Q: The target is a DUF1799 domain-containing protein, possibly just one domain of it.

Target sequence: MEEVTIWPENWRAFLLFRDMSTQWRTGMNGPTGLDYGVLQDILRLRGVPQAQWSELFDAIQMMEAAALSTIHEG

Starting binder: DKKELYALVFSLDKNGILIRLGGEVKTYKEIEELEKIEPSSEAKKVKAMIKKQIELLNKKFPKKSKEEPIKLRLVPAGNIVYVEPLKQ

The predicted pose of the binder on its target:
Amino acid sequence: MEEVTIWPENWRAFLLFRDMSTQWRTGMNGPTGLDYGVLQDILRLRGVPQAQWSELFDAIQMMEAAALSTIHEG
Amino acid sequence: DKKELYALVFSLDKNGILIRLGGEVKTYKEIEELEKIEPSSEAKKVKAMIKKQIELLNKKFPKKSKEEPIKLRLVPAGNIVYVEPLKQ
Repeated sequence: MEEVTIWPENWRAFLLFRDMSTQWRTGMNGPTGLDYGVLQDILRLRGVPQAQWSELFDAIQMMEAAALSTIHEG
Repeated sequence: DKKELYALVFSLDKNGILIRLGGEVKTYKEIEELEKIEPSSEAKKVKAMIKKQIELLNKKFPKKSKEEPIKLRLVPAGNIVYVEPLKQ
């Protein structure tokens, strides 16, 4: 029953974050971060205008940090 | 009135976040039934993570266009979190 609101540009970043779900690097204590090697290919496949790439990259990194915090908490 | 919606399906394993693209077509009634399933502690944790991610994104990357914001419903059920975009 919880609703949240997201701007369309940020929803796009969220979907790209999901696309990156196969790219987690792992270490001794679980995930350490995303491997960004395929992100440009994903952006091209999804038809994302290049003008948006820098901000989407920043947004994905922010979501990565939040996910790592959640994974490693406690 | 709405018969079908696309829901994102997320699942978490014991040591990480497993984000699955579950291209599941659900009706509103099916989503209502999912809400009755008691969420696991893992699903609650993933829901909190998604909410936090969205809050941070909205704060850092504010509205740039005149497009309507997207309403999302976060439905933790069992070991899964459904992220349901509401049509507006």

All structures and effects on binding here come from computational prediction, not from laboratory measurement.

How do the binder swaps K2E, L5G and L18F alter the predicted interaction with the target?

A: They enhance it, and this variant becomes the parent. Loop positions 2 and 5 make no steady contact before or after. On the second strand, Phe18 grazes the target's Ser21 and Trp24, which leucine did not, and the binder's Leu57 gains contact with target Phe14. The ring may help, but no swap can be credited alone.

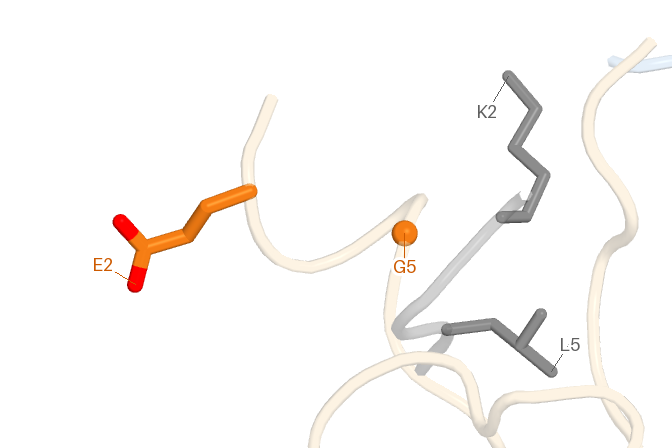
K2E and L5G, with the old binder overlaid on the new pose, old side chains gray, new ones orange, and no target residue (blue in other close-ups) near enough to draw. Each close-up shows one of several predicted models, with close polar atoms joined by dashes; the text counts only contacts that most of the models share.

Q: Do L8P, Q53Y and F61Y weaken or strengthen the modelled association?

A: They weaken it, so the parent stays. Proline, poorly suited to a strand, loses Leu8's packing against the target's Trp11 and Leu15. Tyr53, in the second helix, lacks glutamine's hydrogen bond to the target's Met63 backbone. In the following loop, Tyr61 gives up target Asp58 and Met62. Any of these could matter.

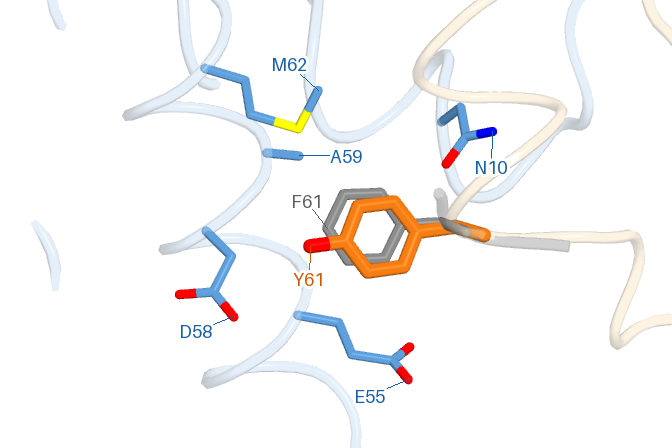
F61Y beside target Asn10, Glu55, Asp58, Ala59 and Met62.

Q: Is the target expected to be bound less tightly after K3E, I50V and Q53L?

A: Yes, less tightly. Glu3 loses a faint touch on the target's Leu15, while the smaller Val50 still meets target Phe14. Leu53 packs well but has no amide to donate to the target's Met63 backbone, a plausible cost.

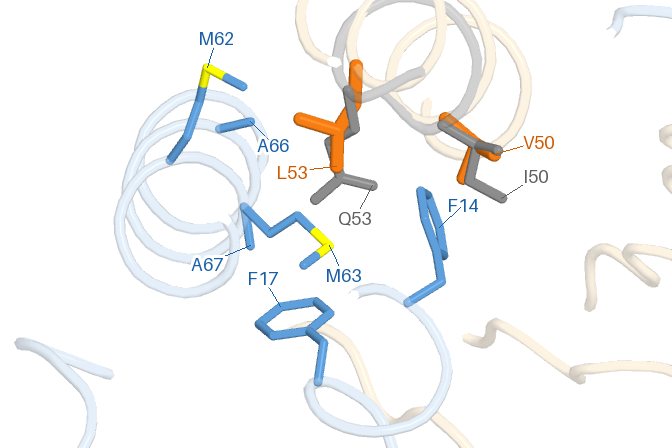
Q53L and I50V near target Phe14, Met62, Met63 and Ala66.

Q: Are K14L and E35M neutral for predicted binding?

A: No, they're detrimental. Leu14 loses lysine's light contact with the target's Gly30 and Pro31, and Met35, in the first helix, lies against target Met1 as glutamate did. The binder's Ile17 also loses its backbone hydrogen bond to target Trp24, so the damage may be indirect.

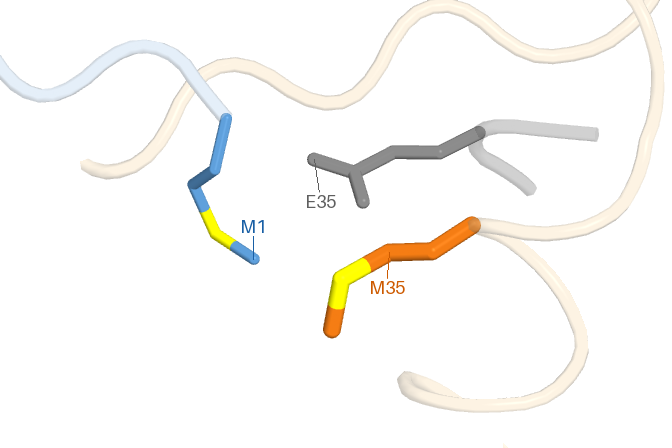
E35M next to target Met1.

Q: What verdict would you give K51Y with Q53L?

A: Unfavourable; predicted binding goes down. Tyr51 hydrogen-bonds to the target's Glu2 and reaches its Val4, but sacrifices lysine's salt bridge to that glutamate. Leu53 again drops the bond to the target's Met63 backbone. Added nonpolar contact apparently fails to repay these polar losses.

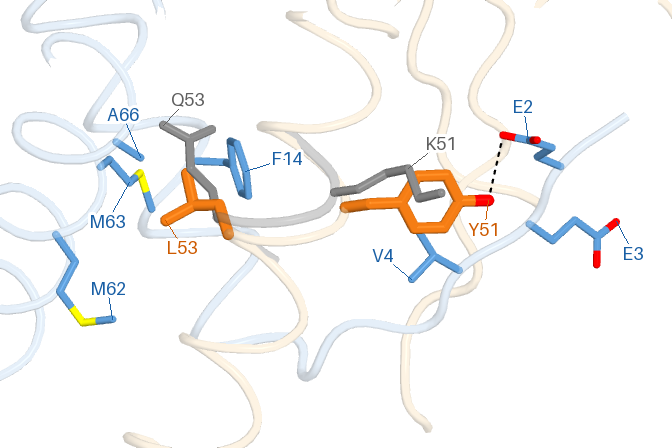
Q53L and K51Y with target Glu2, Val4, Phe14 and Met63.

Q: With F18M, F61D and L86E, is modelled binding tightened or loosened?

A: Loosened, by the look of it. Met18 makes no steady contact. Asp61 abandons phenylalanine's packing on the target's Glu55, Asp58, Ala59 and Met62, and puts a negative charge near Glu55. Glu86, near the binder's end, likewise faces target Glu3 where leucine used to pack. Repulsion probably compounds the lost packing.

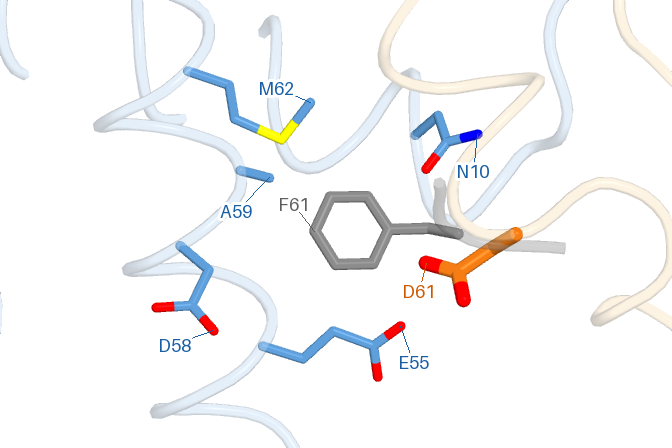
F61D among target Asn10, Glu55, Asp58, Ala59 and Met62.

Q: How do K51R and L72W change the computed interaction?

A: They diminish it. Arg51 keeps the salt bridge to the target's Glu2 but not lysine's packing there. Trp72, on the third strand, keeps the backbone pairing with target Val4, yet no longer packs against that residue. The large ring may fit less well than leucine.

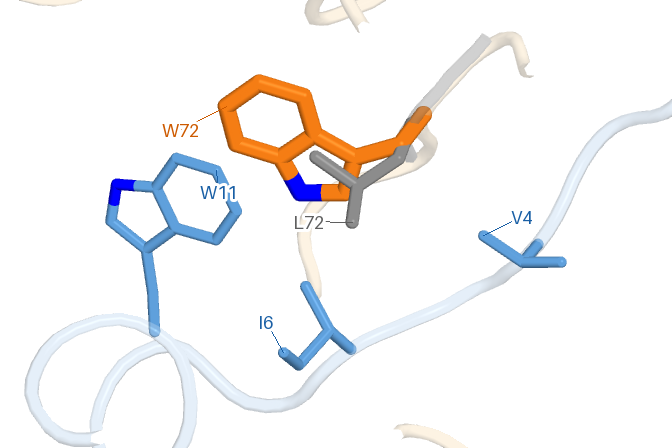
L72W against target Val4, Ile6 and Trp11.

Q: Do G16D and I19F weaken or strengthen the predicted association?

A: They weaken it. On the second strand, Asp16 loses glycine's glancing contacts with the target's Trp24, Pro31 and Ile71. Ile19 nestled against target Phe17, Arg18 and Ser21, with a backbone hydrogen bond to the serine, whereas Phe19 merely brushes Ser21. Extra bulk may keep this strand from settling.

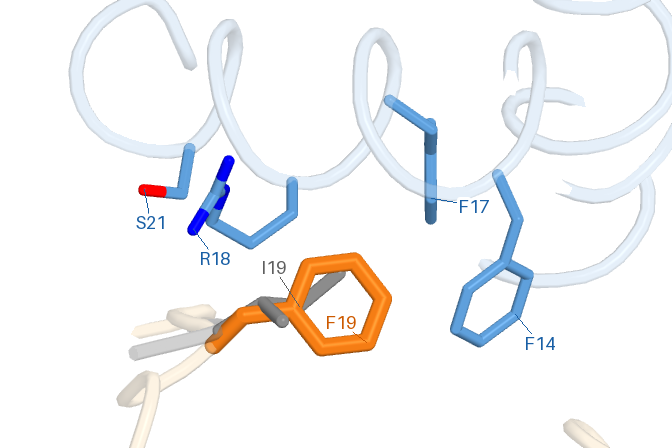
I19F near target Phe14, Phe17, Arg18 and Ser21.

Q: Will the modelled hold be less tight after E4G, R20Q and L72F?

A: Yes, less tight. Position 4 has no steady contact either way, Gln20 loses a faint one with the target's Arg18, and Phe72 keeps all of leucine's partners. These changes explain little, although the binder's Gln53 and Ile54 both slip off target Phe14.

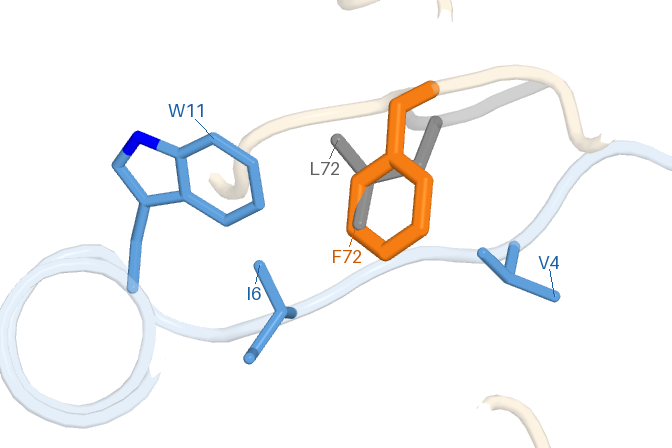
L72F with target Val4, Ile6 and Trp11.

Q: Is F61L with R73T a neutral change in the predictions?

A: No, it's detrimental. Thr73, on the third strand, touches the target's Met1 as arginine did. Leu61 keeps the backbone hydrogen bond to target Asn10 but misses Asp58 and Met62, and the binder's Asn58 leaves target Trp7. Phenylalanine seems to cover this patch better than any replacement so far.

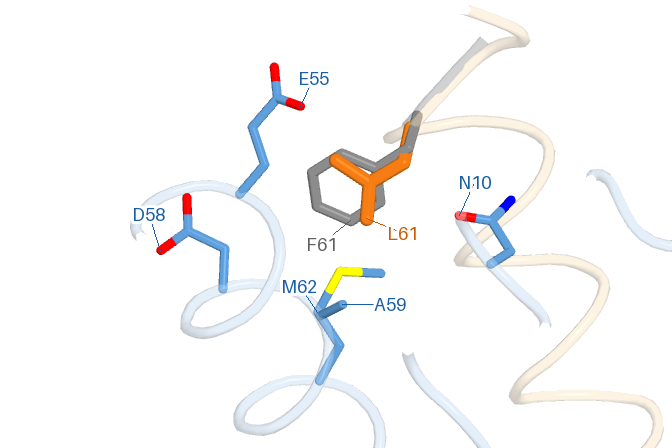
F61L beside target Asn10, Glu55, Asp58, Ala59 and Met62.

Q: What is the verdict on K3N and F18P?

A: Unfavourable; computed binding falls. Asn3 loses a slight contact with the target's Leu15. Pro18 still skims target Ser21 and Trp24, but the adjacent binder residue, Ile17, loses its backbone hydrogen bond to Trp24. Proline's constrained backbone may distort the strand.

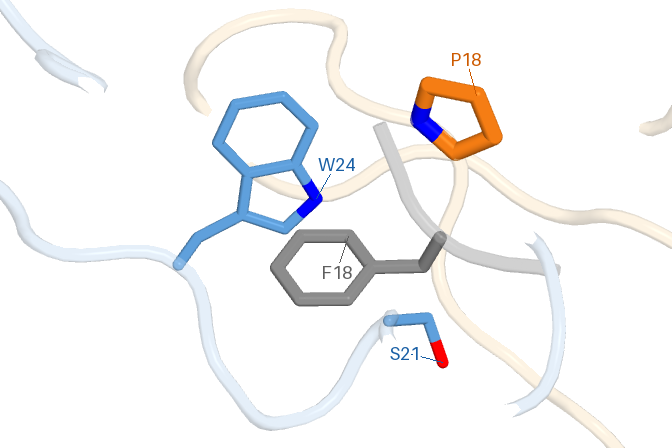
F18P near target Ser21 and Trp24.

Q: With R20E and E68S, is predicted binding tightened or loosened?

A: Seemingly neither, and the parent is kept. Position 20 only grazes the target's Arg18 whichever charge it carries, and loop position 68 stays marginal to target Pro8. The binder's Glu4 and Glu67 gain salt bridges to target Arg12, without evident benefit.

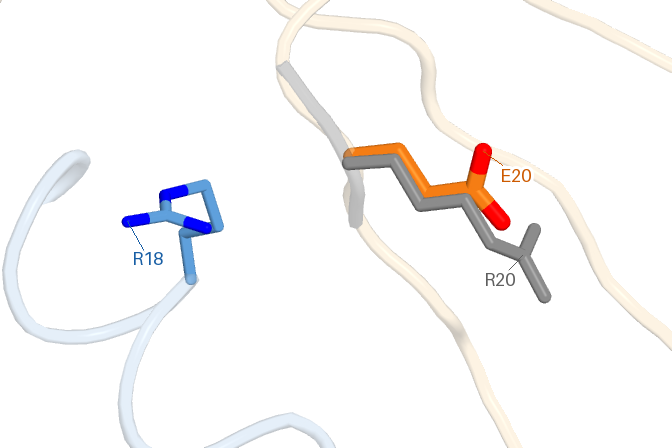
R20E beside target Arg18.

Q: What do E4N, L57N and E68R do to the modelled interaction?

A: They diminish it. Positions 4 and 68 remain peripheral. Leu57, in the second helix, packed against the target's Asn10, Phe14, Ala59 and Met63. Asparagine trades that for contact with target Met62 and a hydrogen bond to the Ala59 backbone, probably a poor exchange in a largely nonpolar site.

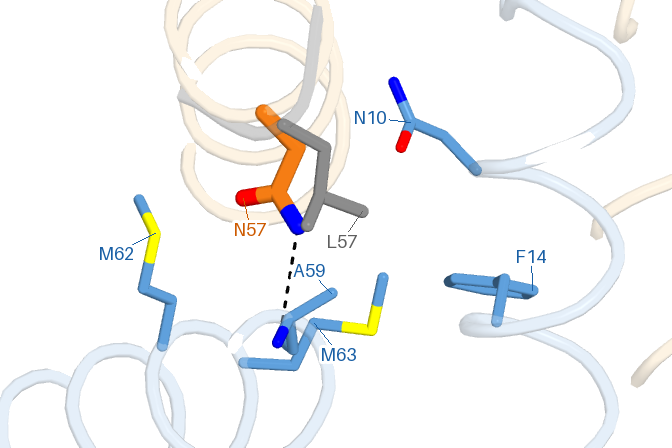
L57N among target Asn10, Phe14, Ala59, Met62 and Met63.

Q: Do E4Q, L12K and L86V weaken or strengthen the computed association?

A: They weaken it. Gln4 makes no steady contact, Lys12 loses leucine's packing on the target's Ile71, and the shorter Val86 scarcely reaches target Glu3. The binder's Tyr6 takes over from Leu8 on target Trp11 and Leu15, suggesting that the first strand shifts.

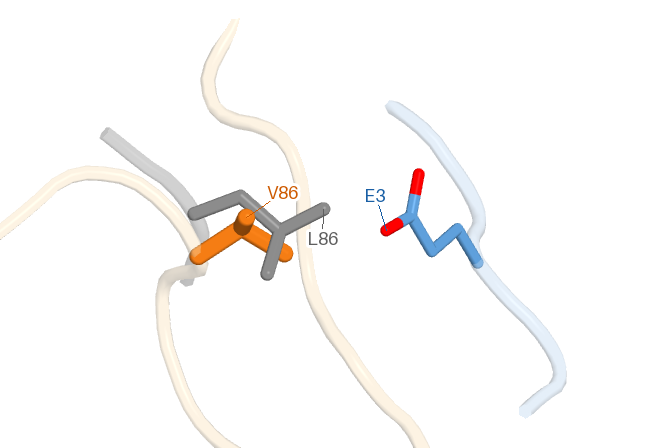
L86V next to target Glu3.

Q: Is the target predicted to be held less tightly after N15L, L74N and V83M?

A: Yes, far less tightly. Asn74 loses both the backbone pairing with the target's Glu2 and leucine's packing on its Val4. Met83, on the fourth strand, leaves target Trp11. In a loop, Leu15 exchanges light contacts around target Trp24 for one with Ile71. Fraying of the paired strands may contribute, though the swaps cannot be separated.

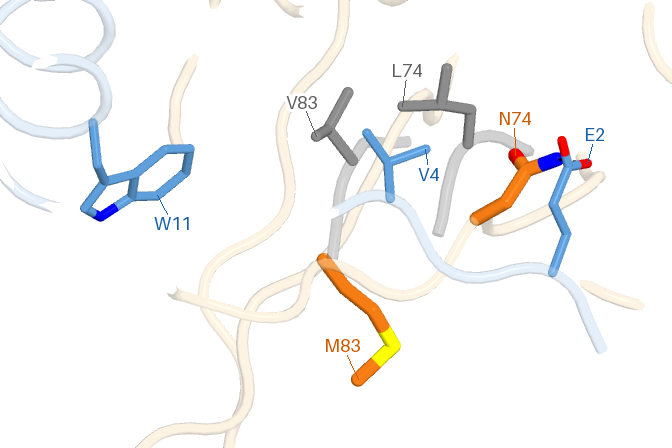
L74N and V83M with target Glu2, Val4 and Trp11.

Q: Are I19V and L21S neutral as far as predicted binding goes?

A: No, they're beneficial, and both are carried forward. Val19 retains isoleucine's packing on the target's Phe17, Arg18 and Ser21, along with the backbone hydrogen bond. Ser21 of the binder only grazes target Arg18, where leucine packed. Meanwhile the binder's Leu8 gains target Phe14, and its Phe10 gains target Phe17. Smaller side chains may let the sheet sit closer.

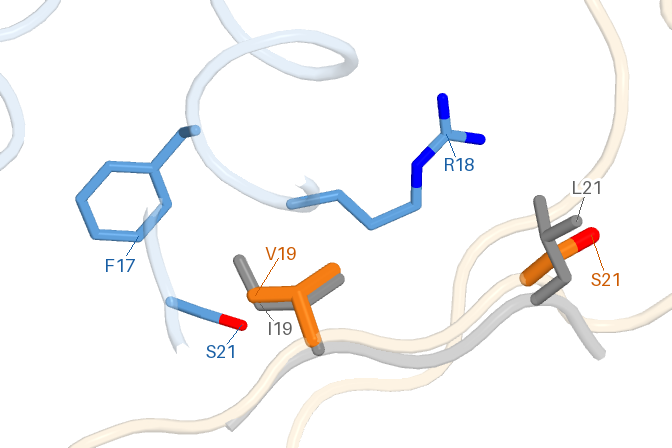
I19V and L21S near target Phe17, Arg18 and Ser21.

Q: Which design comes out best overall?

A: This last variant, carrying K2E, L5G, L18F, I19V and L21S. It is predicted to bind far better than the start, with a confidently modelled interface.

Final binder: DEKEGYALVFSLDKNGIFVRSGGEVKTYKEIEELEKIEPSSEAKKVKAMIKKQIELLNKKFPKKSKEEPIKLRLVPAGNIVYVEPLKQ

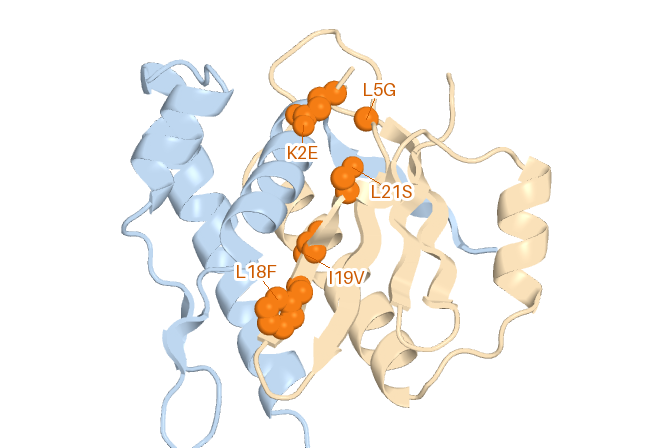
The final complex, with the target pale blue, the binder pale orange and the side chains that differ from the start as orange spheres.

Q: What does this target want from a binder?

A: The predictions favor a binder strand that pairs with the target's first strand, with Ile70, Leu72 and Leu74 facing target Ile6, Val4 and Glu2. They also favor nonpolar cover, from binder Leu8, Phe10, Ile50, Ile54, Leu57 and Val83, over the target's Trp11 and Phe14 region.

Along the binder's second helix and the next loop, they favor Lys51 for its salt bridge, Gln53 for its hydrogen bond to the target backbone, and Phe61 for broad packing. On its second strand, the preferred combination is Gly16, Ile17, Phe18, a compact branched residue at 19 and serine at 21.

The changes to avoid are prolines in the contacting strands, aromatic rings at 19 or 72, polar residues at 12, 57 or 74, and acids at 61 or 86 facing the target's glutamates. Since the swaps always come in groups, each of these preferences remains an inference.